Side-chain replacements in a nanobody against a bacterial peptidoglycan-binding protein

This site on a bacterial peptidoglycan-binding protein mixes aromatic rings with acidic and basic side chains across helices and loops. A binder has to cover nonpolar surface while leaving charged groups either paired or exposed to water.

Target sequence: MTSRELFDRAIEVVLEHEGDTYTDNPVDRGGPTKFGIAQRWNPDLDVASLTRERAIEVYWERYWRGQRYEFLPEAIAIKVFDLAVNLGNKTAVTCLQRALQASGLRVVIDGILGTETCGAAEQADQKALMAALRSEAAGEYRLRVARSADQIVFQGGWLNRAYA

Starting nanobody sequence: QVQLQESGGGLVQPGGSLRLSCAASGSIFGDVFDGWYRQAPGKQRELVAAIYDDVEPWYADSVKGRFTISRDNAKNTVYLQMNSLKPEDTAVYYCTAIYVGLKEEYWGQGTQVTVSS

Co-folded model of the target and the binder:
């Protein structure tokens, strides 16, 4: 499976979670958002006018390409990418690395998706790894609310995403 | 952590040229959105040029054809070549680095560009 073929599967999951609604919620730290693409992090785009097709290419170009997701087992790659879209790449990879340690595998927790982390993900019991990864993601979302109470409006959706 | 340092600003006559440099300490170039913003006195900050790896550079309409953004990954430096300068280009110019996947944003302290006769 090519990196693009895996991405095409992963992006369908992401867009199912993000939907197609333009929002400008004042408590959303990313500002105006469409297809899960926030104006703050993409200042050269006109987010309000994004098409679905352009949004997919933004995800490919800015979020997926070069991040080594294609070297993870498919289900893990899709989950980590979905989390990275919302939590940021470094935080999502940290969740994976902690999940790997919880599964008994030695990896450095550095937020970098390198050959050690990818190799450990291939060796791990996939069911156990997915369960641990979901738990780590849920923990991260709870911490974000604990640090900034105005984020509580997102918690239900974030926890649903973590355990999906 | 990333620190950005602009240089190359100054006083120039209309029609002149300047090249701004933005040197980064840290490991953020190549995987990030790099941009140049400007802010004239009493005005809001505006994005004037941007570069993202493997994509065509973006330019504001007011600078298209006159400004060119480029990146030297070996030197961790982003450049803004400004040609055919006009008085309305007078502003403080800031470089930025946004690591989109990390949702992290870094700014330089700014460098003054003044275009006057």
């Amino acid at each position: 499976m090519t990196s693009r073929e895996l991405f095409d599967r992963a992006i369908e999951v992401v867009l199912e979670h993000e939907g197609d609604t333009y929002t400008d919620n004042p408590v959303d730290r990313g500002g105006p958002t469409k297809f899960g693409i926030a104006q703050r992090w993409n200042p050269d785009l006109d987010v309000a006018s994004l098409t679905r097709e352009r949004a997919i290419e933004v995800y490919w170009e800015r979020y997926w390409r070069g991040q080594r997701y294609e070297f993870l087992p498919e289900a893990i790659a899709i989950k980590v990418f979905d989390l990275a879209v919302n939590l940021g790449n470094k935080t999502a990879v940290t969740c994976l690395q902690r999940a790997l340690q919880a599964s008994g595998l030695r990896v450095v927790i550095d937020g970098i998706l390198g050959t050690e982390t990818c190799g450990a993900a291939e060796q791990a019991d996939q069911k156990a790894l997915m369960a641990a990864l979901r738990s780590e993601a849920a923990g991260e979302y709870r911490l974000r609310v604990a640090r900034s109470a105005d984020q509580i409006v997102f918690q239900g959706g974030w926890l649903n995403r973590a355990y999906a | 952590q990333v620190q950005l340092q602009e240089s190359g600003g100054g006083l120039v006559q209309p029609g002149g040229s300047l090249r701004l440099s933005c040197a980064a300490s840290g490991s953020i170039f190549g995987d990030v959105f790099d941009g140049w913003y400007r802010q004239a006195p009493g005005k809001q900050r505006e994005l004037v040029a941007a570069i993202y790896d493997d994509v065509e550079p973006w330019y504001a309409d007011s600078v298209k054809g006159r400004f060119t953004i480029s990146r030297d990954n070996a030197k961790n430096t982003v450049y803004l070549q400004m040609n055919s300068l006009k008085p309305e280009d007078t502003a403080v110019y800031y470089c930025t680095a946004i690591y989109v996947g990390l949702k992290e944003e870094y700014w330089g302290q700014g460098t003054q560009v003044t275009v006057s006769s």

All structures and binding outcomes here are computed, and none has been measured. Numbering is sequential along each chain and follows no antibody scheme. Every replacement is in the binder and is made on the current lead, the best design so far. The starting nanobody has no reliably predicted binding position.

The predicted outcome of F33->V is a large improvement. The nanobody now takes a defined position, with V33 in CDR1 resting against target P43 and D44. Phenylalanine was probably too bulky to fit beside this target loop. This design becomes the current lead.

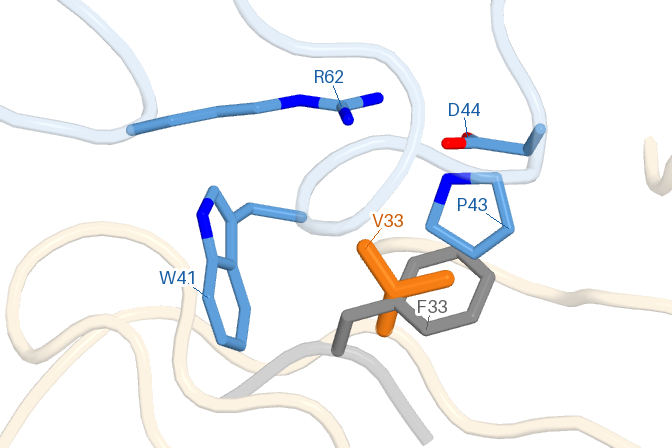
F33->V beside target W41, P43, D44 and R62, with the old side chain gray, the new one orange and target residues blue. Dashes in these pictures mark polar contacts in a single prediction; the text counts only contacts that most of the models share.

G30->D + Y52->W + V100->I is computed to be strongly unfavorable. In the lead, G30 in CDR1 grazes target Q67, Y52 in CDR2 contacts target E61 and R62, and V100 in CDR3 lies against target R62 and Y63. The variant cannot be placed reliably, and the three enlargements are dropped with no single cause identified.

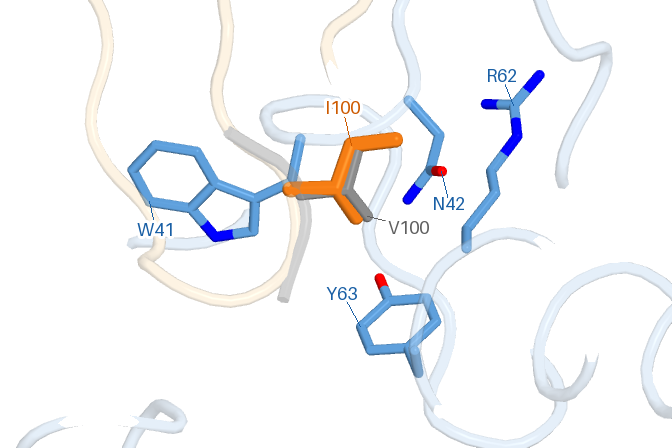
V100->I near target W41, N42, R62 and Y63.

All told, the V100->P + L102->D variant is predicted to bind much more strongly. P100 keeps the contacts with target R62 and Y63 and adds W41 and N42. D102 gives up leucine's contact with target N89 but stays against K90. Proline may stiffen CDR3 in a useful shape, and aspartate may suit the nearby lysine, though their contributions cannot be separated. Both enter the current lead.

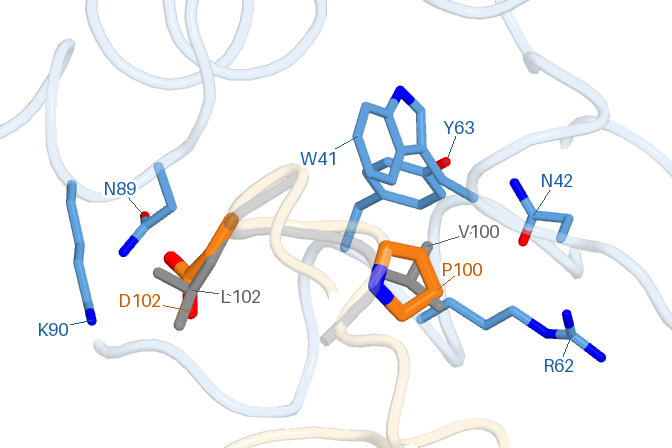
V100->P + L102->D with target W41, N42, R62, Y63, N89 and K90.

After V32->F + Y52->F, the binder is expected to hold the target more loosely than the current lead does. Position 32 in CDR1 makes no lasting contact in either form. F52 lies against target E61 and R62 but lacks the hydroxyl for tyrosine's hydrogen bonds to the E61 backbone and R65. Binder D31 also leaves target R62. Neither replacement is kept, and neither can be blamed alone.

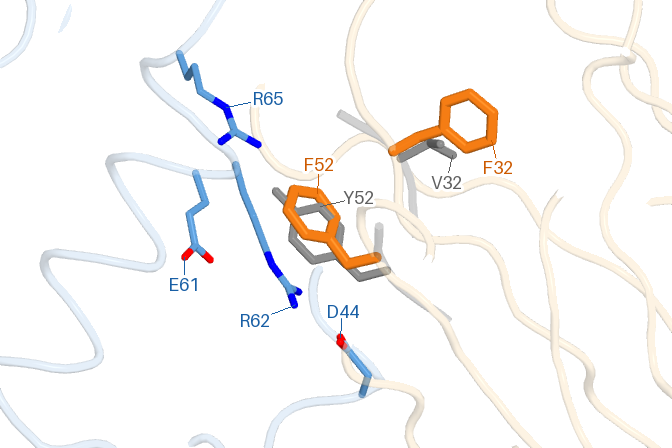
V32->F + Y52->F with target D44, E61, R62 and R65.

The modelled outcome of E56->S is essentially no change. Neither side chain at this CDR2 position touches the target consistently, and the lead stands.

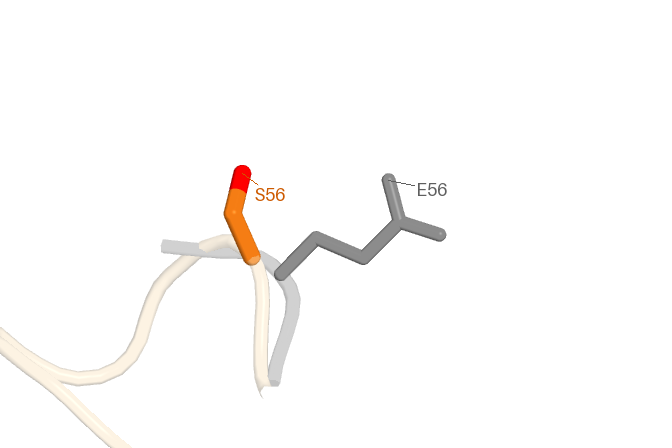
E56->S, with no target residue close enough to draw.

A50->N + E104->Y is strongly unfavorable in the prediction. In the lead, A50 in CDR2 sits against target D44, and E104 in CDR3 forms a salt bridge with target K90. Crowding at the first position or loss of charge at the second could explain why the variant finds no dependable placement. It is set aside.

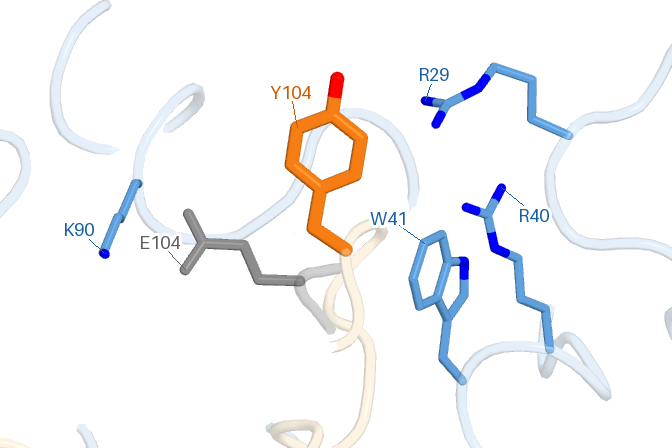
E104->Y overlaid on the earlier design's pose, near target R29, R40, W41 and K90.

Overall, the I98->Q + K103->L + E105->Q variant is predicted to bind far more weakly. All three original CDR3 residues touch target W41. K103 also donates hydrogen bonds to the backbone of target V85 and N86, while E105 pairs with target R40. The replacements remove two charges and make a nonpolar side chain polar, which plausibly explains the loss of a defined complex. The lead is unchanged.

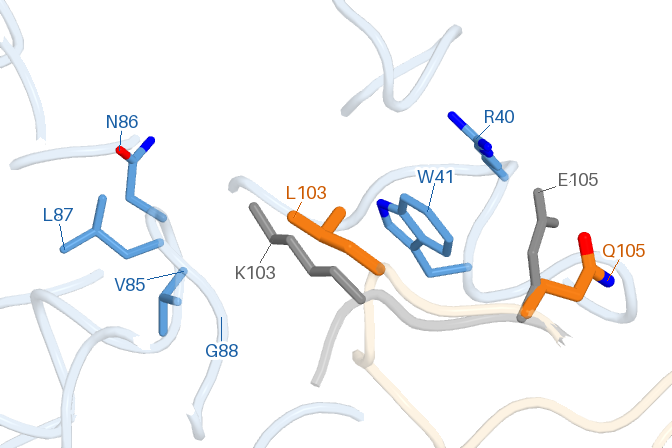
K103->L + E105->Q overlaid on the earlier design's pose, near target R40, W41, V85 and N86.

After W58->N, the modelled binder holds on about as tightly as the current lead. N58 in CDR2 still touches target D44 and adds a hydrogen bond to the backbone of target P43, a residue that binder A50 now also meets. However, binder D31 leaves target R62, and binder D53 loses its salt bridge to target R65. Gains and losses appear to cancel, and W58 stays.

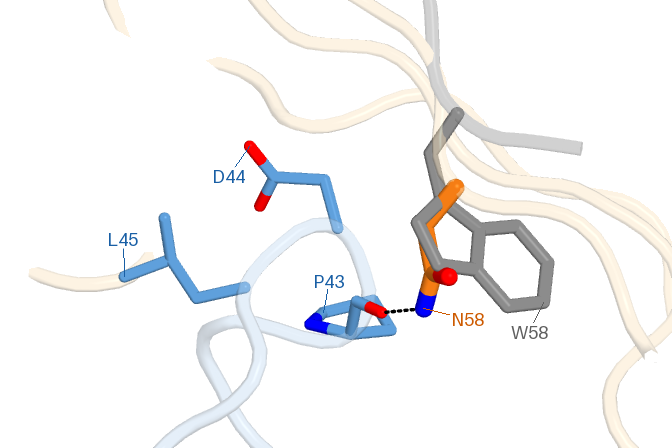
W58->N beside target P43, D44 and L45.

For Y52->W + G101->I, the predicted outcome is a loss. I101 in CDR3 retains the backbone hydrogen bond to target N89 and adds packing against target Y63, A84 and N89. W52 lacks tyrosine's hydrogen bonds, and binder D31 leaves target R62. The added packing may be too little to compensate, or may itself be a strained fit. Neither replacement is carried forward.

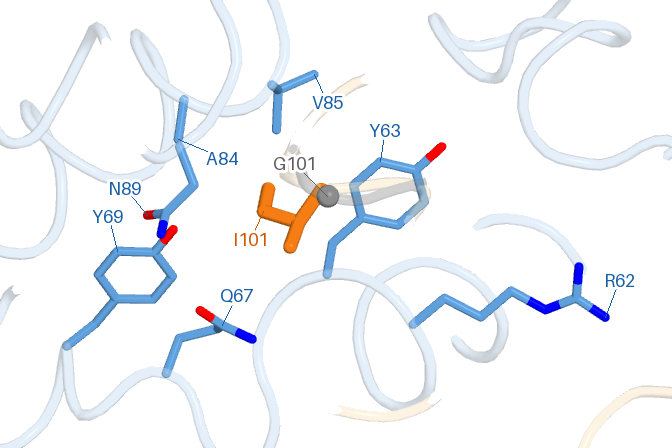
G101->I near target Y63, Q67, A84 and N89.

P100->N + D102->E is computed to be highly unfavorable. N100 and E102 form hydrogen bonds to the backbones of target W41 and K90, respectively, but proline's packing against target W41 and N42 disappears. Binder D31 and Y52 also lose their polar links to target R65. A more flexible CDR3 may disturb the neighboring loops, and the lead is retained.

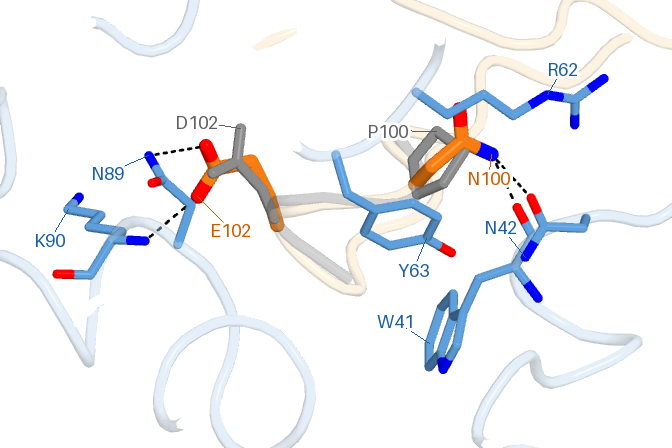
P100->N + D102->E with target W41, N42, R62, Y63 and K90.

The D102->G + E104->M variant is expected to bind much more weakly. Both original acidic residues contact target K90, and without them no reliable complex emerges. This suggests that negative charge near that lysine matters, although glycine could also loosen the loop. The lead keeps both acids.

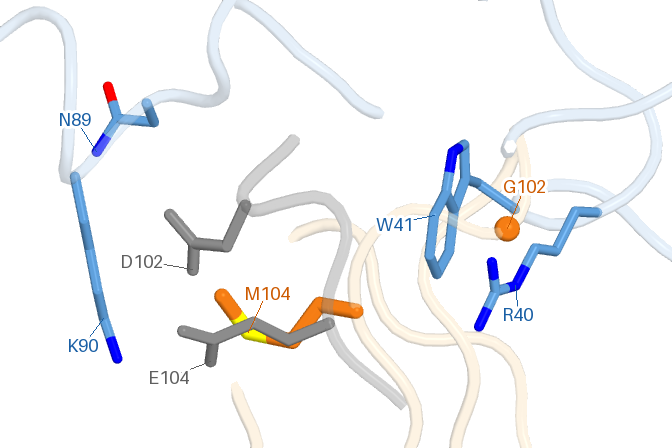
D102->G + E104->M overlaid on the earlier design's pose, near target R40, W41, N89 and K90.

After P57->I, the predicted hold on the target roughly matches the current lead's. Neither residue at this CDR2 position makes a persistent contact. Neighboring binder E56 gains a salt bridge with target R54 but approaches the like-charged target D44, effects that may offset each other. P57 remains.

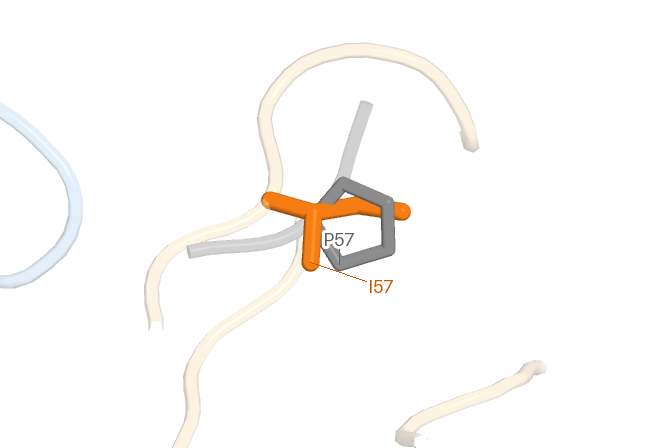
P57->I, with no target residue near enough to show.

The computed outcome of V33->Y + D102->L is a large loss. The variant has no trustworthy placement and is discarded. Tyrosine returns an aromatic ring to where valine fits against target P43 and D44, echoing the starting phenylalanine, while leucine removes a charge beside target K90. Either could contribute.

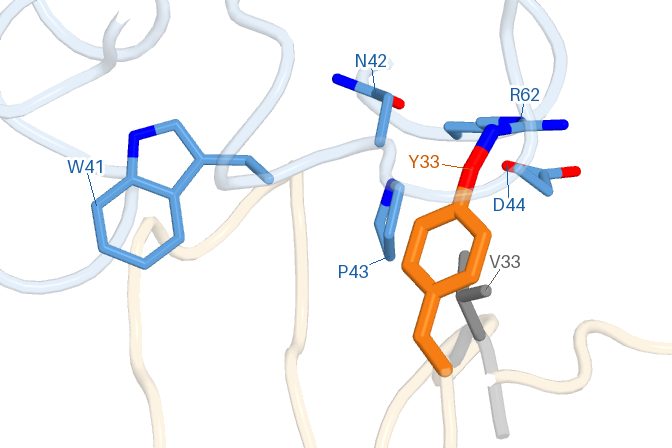
V33->Y near target W41, N42, P43, D44 and R62.

Y52->F + E56->S + G101->A is predicted to be favorable. A101 keeps the backbone hydrogen bond to target N89 and sets its methyl group against target Y63. F52 rests on target E61 and R62 without hydrogen bonding, and S56 makes no steady contact. Binder D31 and P100 lose their packing on target R62 and N42, respectively. Alanine is a plausible source of the gain, since E56->S alone is neutral and Y52->F appears in an earlier losing pair, but no design isolates it. All three enter the current lead.

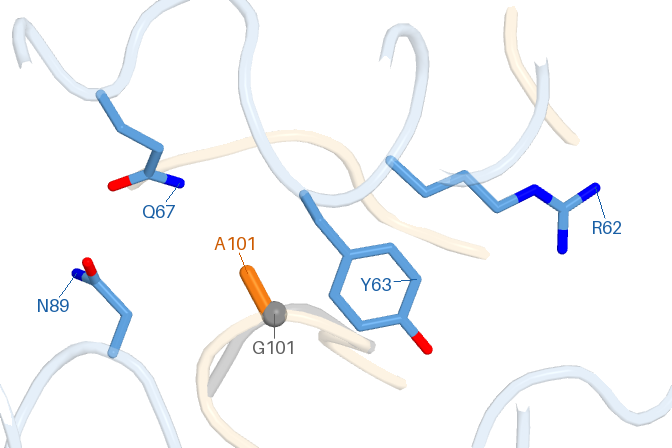
G101->A beside target R62, Y63, Q67 and N89.

On balance, the D31->G + W58->N variant binds more weakly in the model. N58 again bonds to the backbone of target P43, but target R65 loses its salt bridges to both binder D31 and D53. Because W58->N alone is neutral in the previous lead, removal of the D31 carboxylate is the likelier cause. The design is not kept.

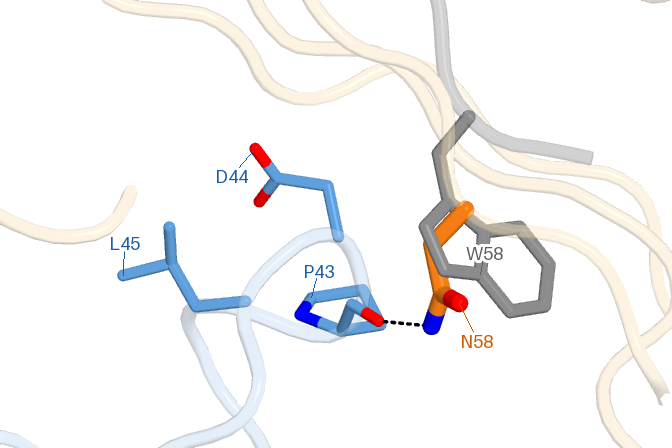
W58->N with target P43, D44 and L45.

After F52->N + D102->N, the binder is predicted to grip more loosely than the current lead. N52 only brushes target D44 and R62, where the ring covered E61 and R62. N102 loses the hydrogen bond that D102 makes to the target K90 backbone in this lead. Binder D31 regains target R62, but both salt bridges to target R65 break, and binder D54 moves against the like-charged target E61. Poorer packing and charge pairing probably both count, and the lead stands.

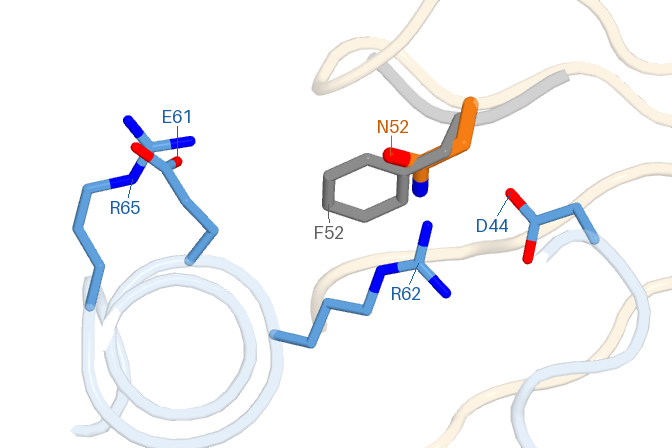
F52->N near target D44, E61, R62 and R65.

The expected outcome of P100->M + A101->L + E105->T is a large loss. M100 touches the same target residues as proline, and L101 adds packing on target Q67, A84 and N89. T105, however, loses the salt bridge to target R40 and scarcely reaches W41, while binder D31 parts from target R65. The extra nonpolar contact apparently cannot replace these ion pairs, and the design is dropped.

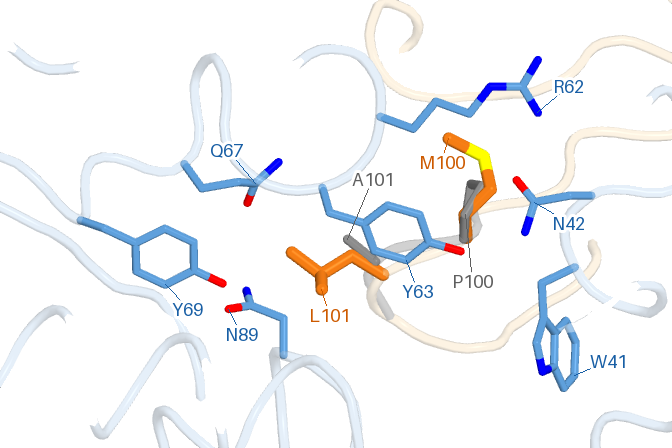
P100->M + A101->L with target W41, R62, Y63, Q67 and N89.

The best design overall carries F33->V + Y52->F + E56->S + V100->P + G101->A + L102->D. Its interface is confidently modelled, and it is predicted to bind far better than the starting nanobody.

Final sequence: QVQLQESGGGLVQPGGSLRLSCAASGSIFGDVVDGWYRQAPGKQRELVAAIFDDVSPWYADSVKGRFTISRDNAKNTVYLQMNSLKPEDTAVYYCTAIYPADKEEYWGQGTQVTVSS

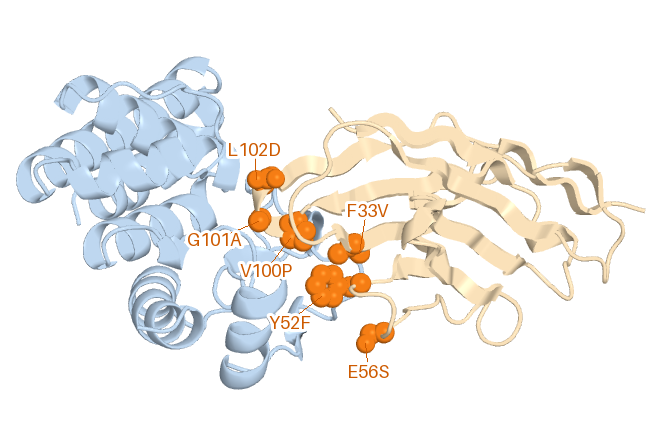
The final complex, with the target pale blue, the binder pale orange and side chains that differ from the start as orange spheres.

The predictions favor a CDR3 that combines compact packing with well-placed charges. Binder I98, P100 and A101 together cover target W41 and Y63, K103 bonds to the backbone of target V85 and N86, E105 pairs with target R40, and D102 sits at target K90. E104 also seems worth keeping, although it makes no steady contact in the final model. Elsewhere, the favored binder has a small nonpolar V33 against target P43 and D44, phenylalanine or tyrosine at 52 against target R62, and acidic D31 and D53 facing target R65. Binder positions 56 to 58 tolerate the single replacements tried.

The predictions disfavor designs with an aromatic ring at 33, bulky side chains at 101, replacement of P100, or loss of the acids facing target R40, R65 and K90. Most of these cautions come from combined replacements, so they are less certain for any one position.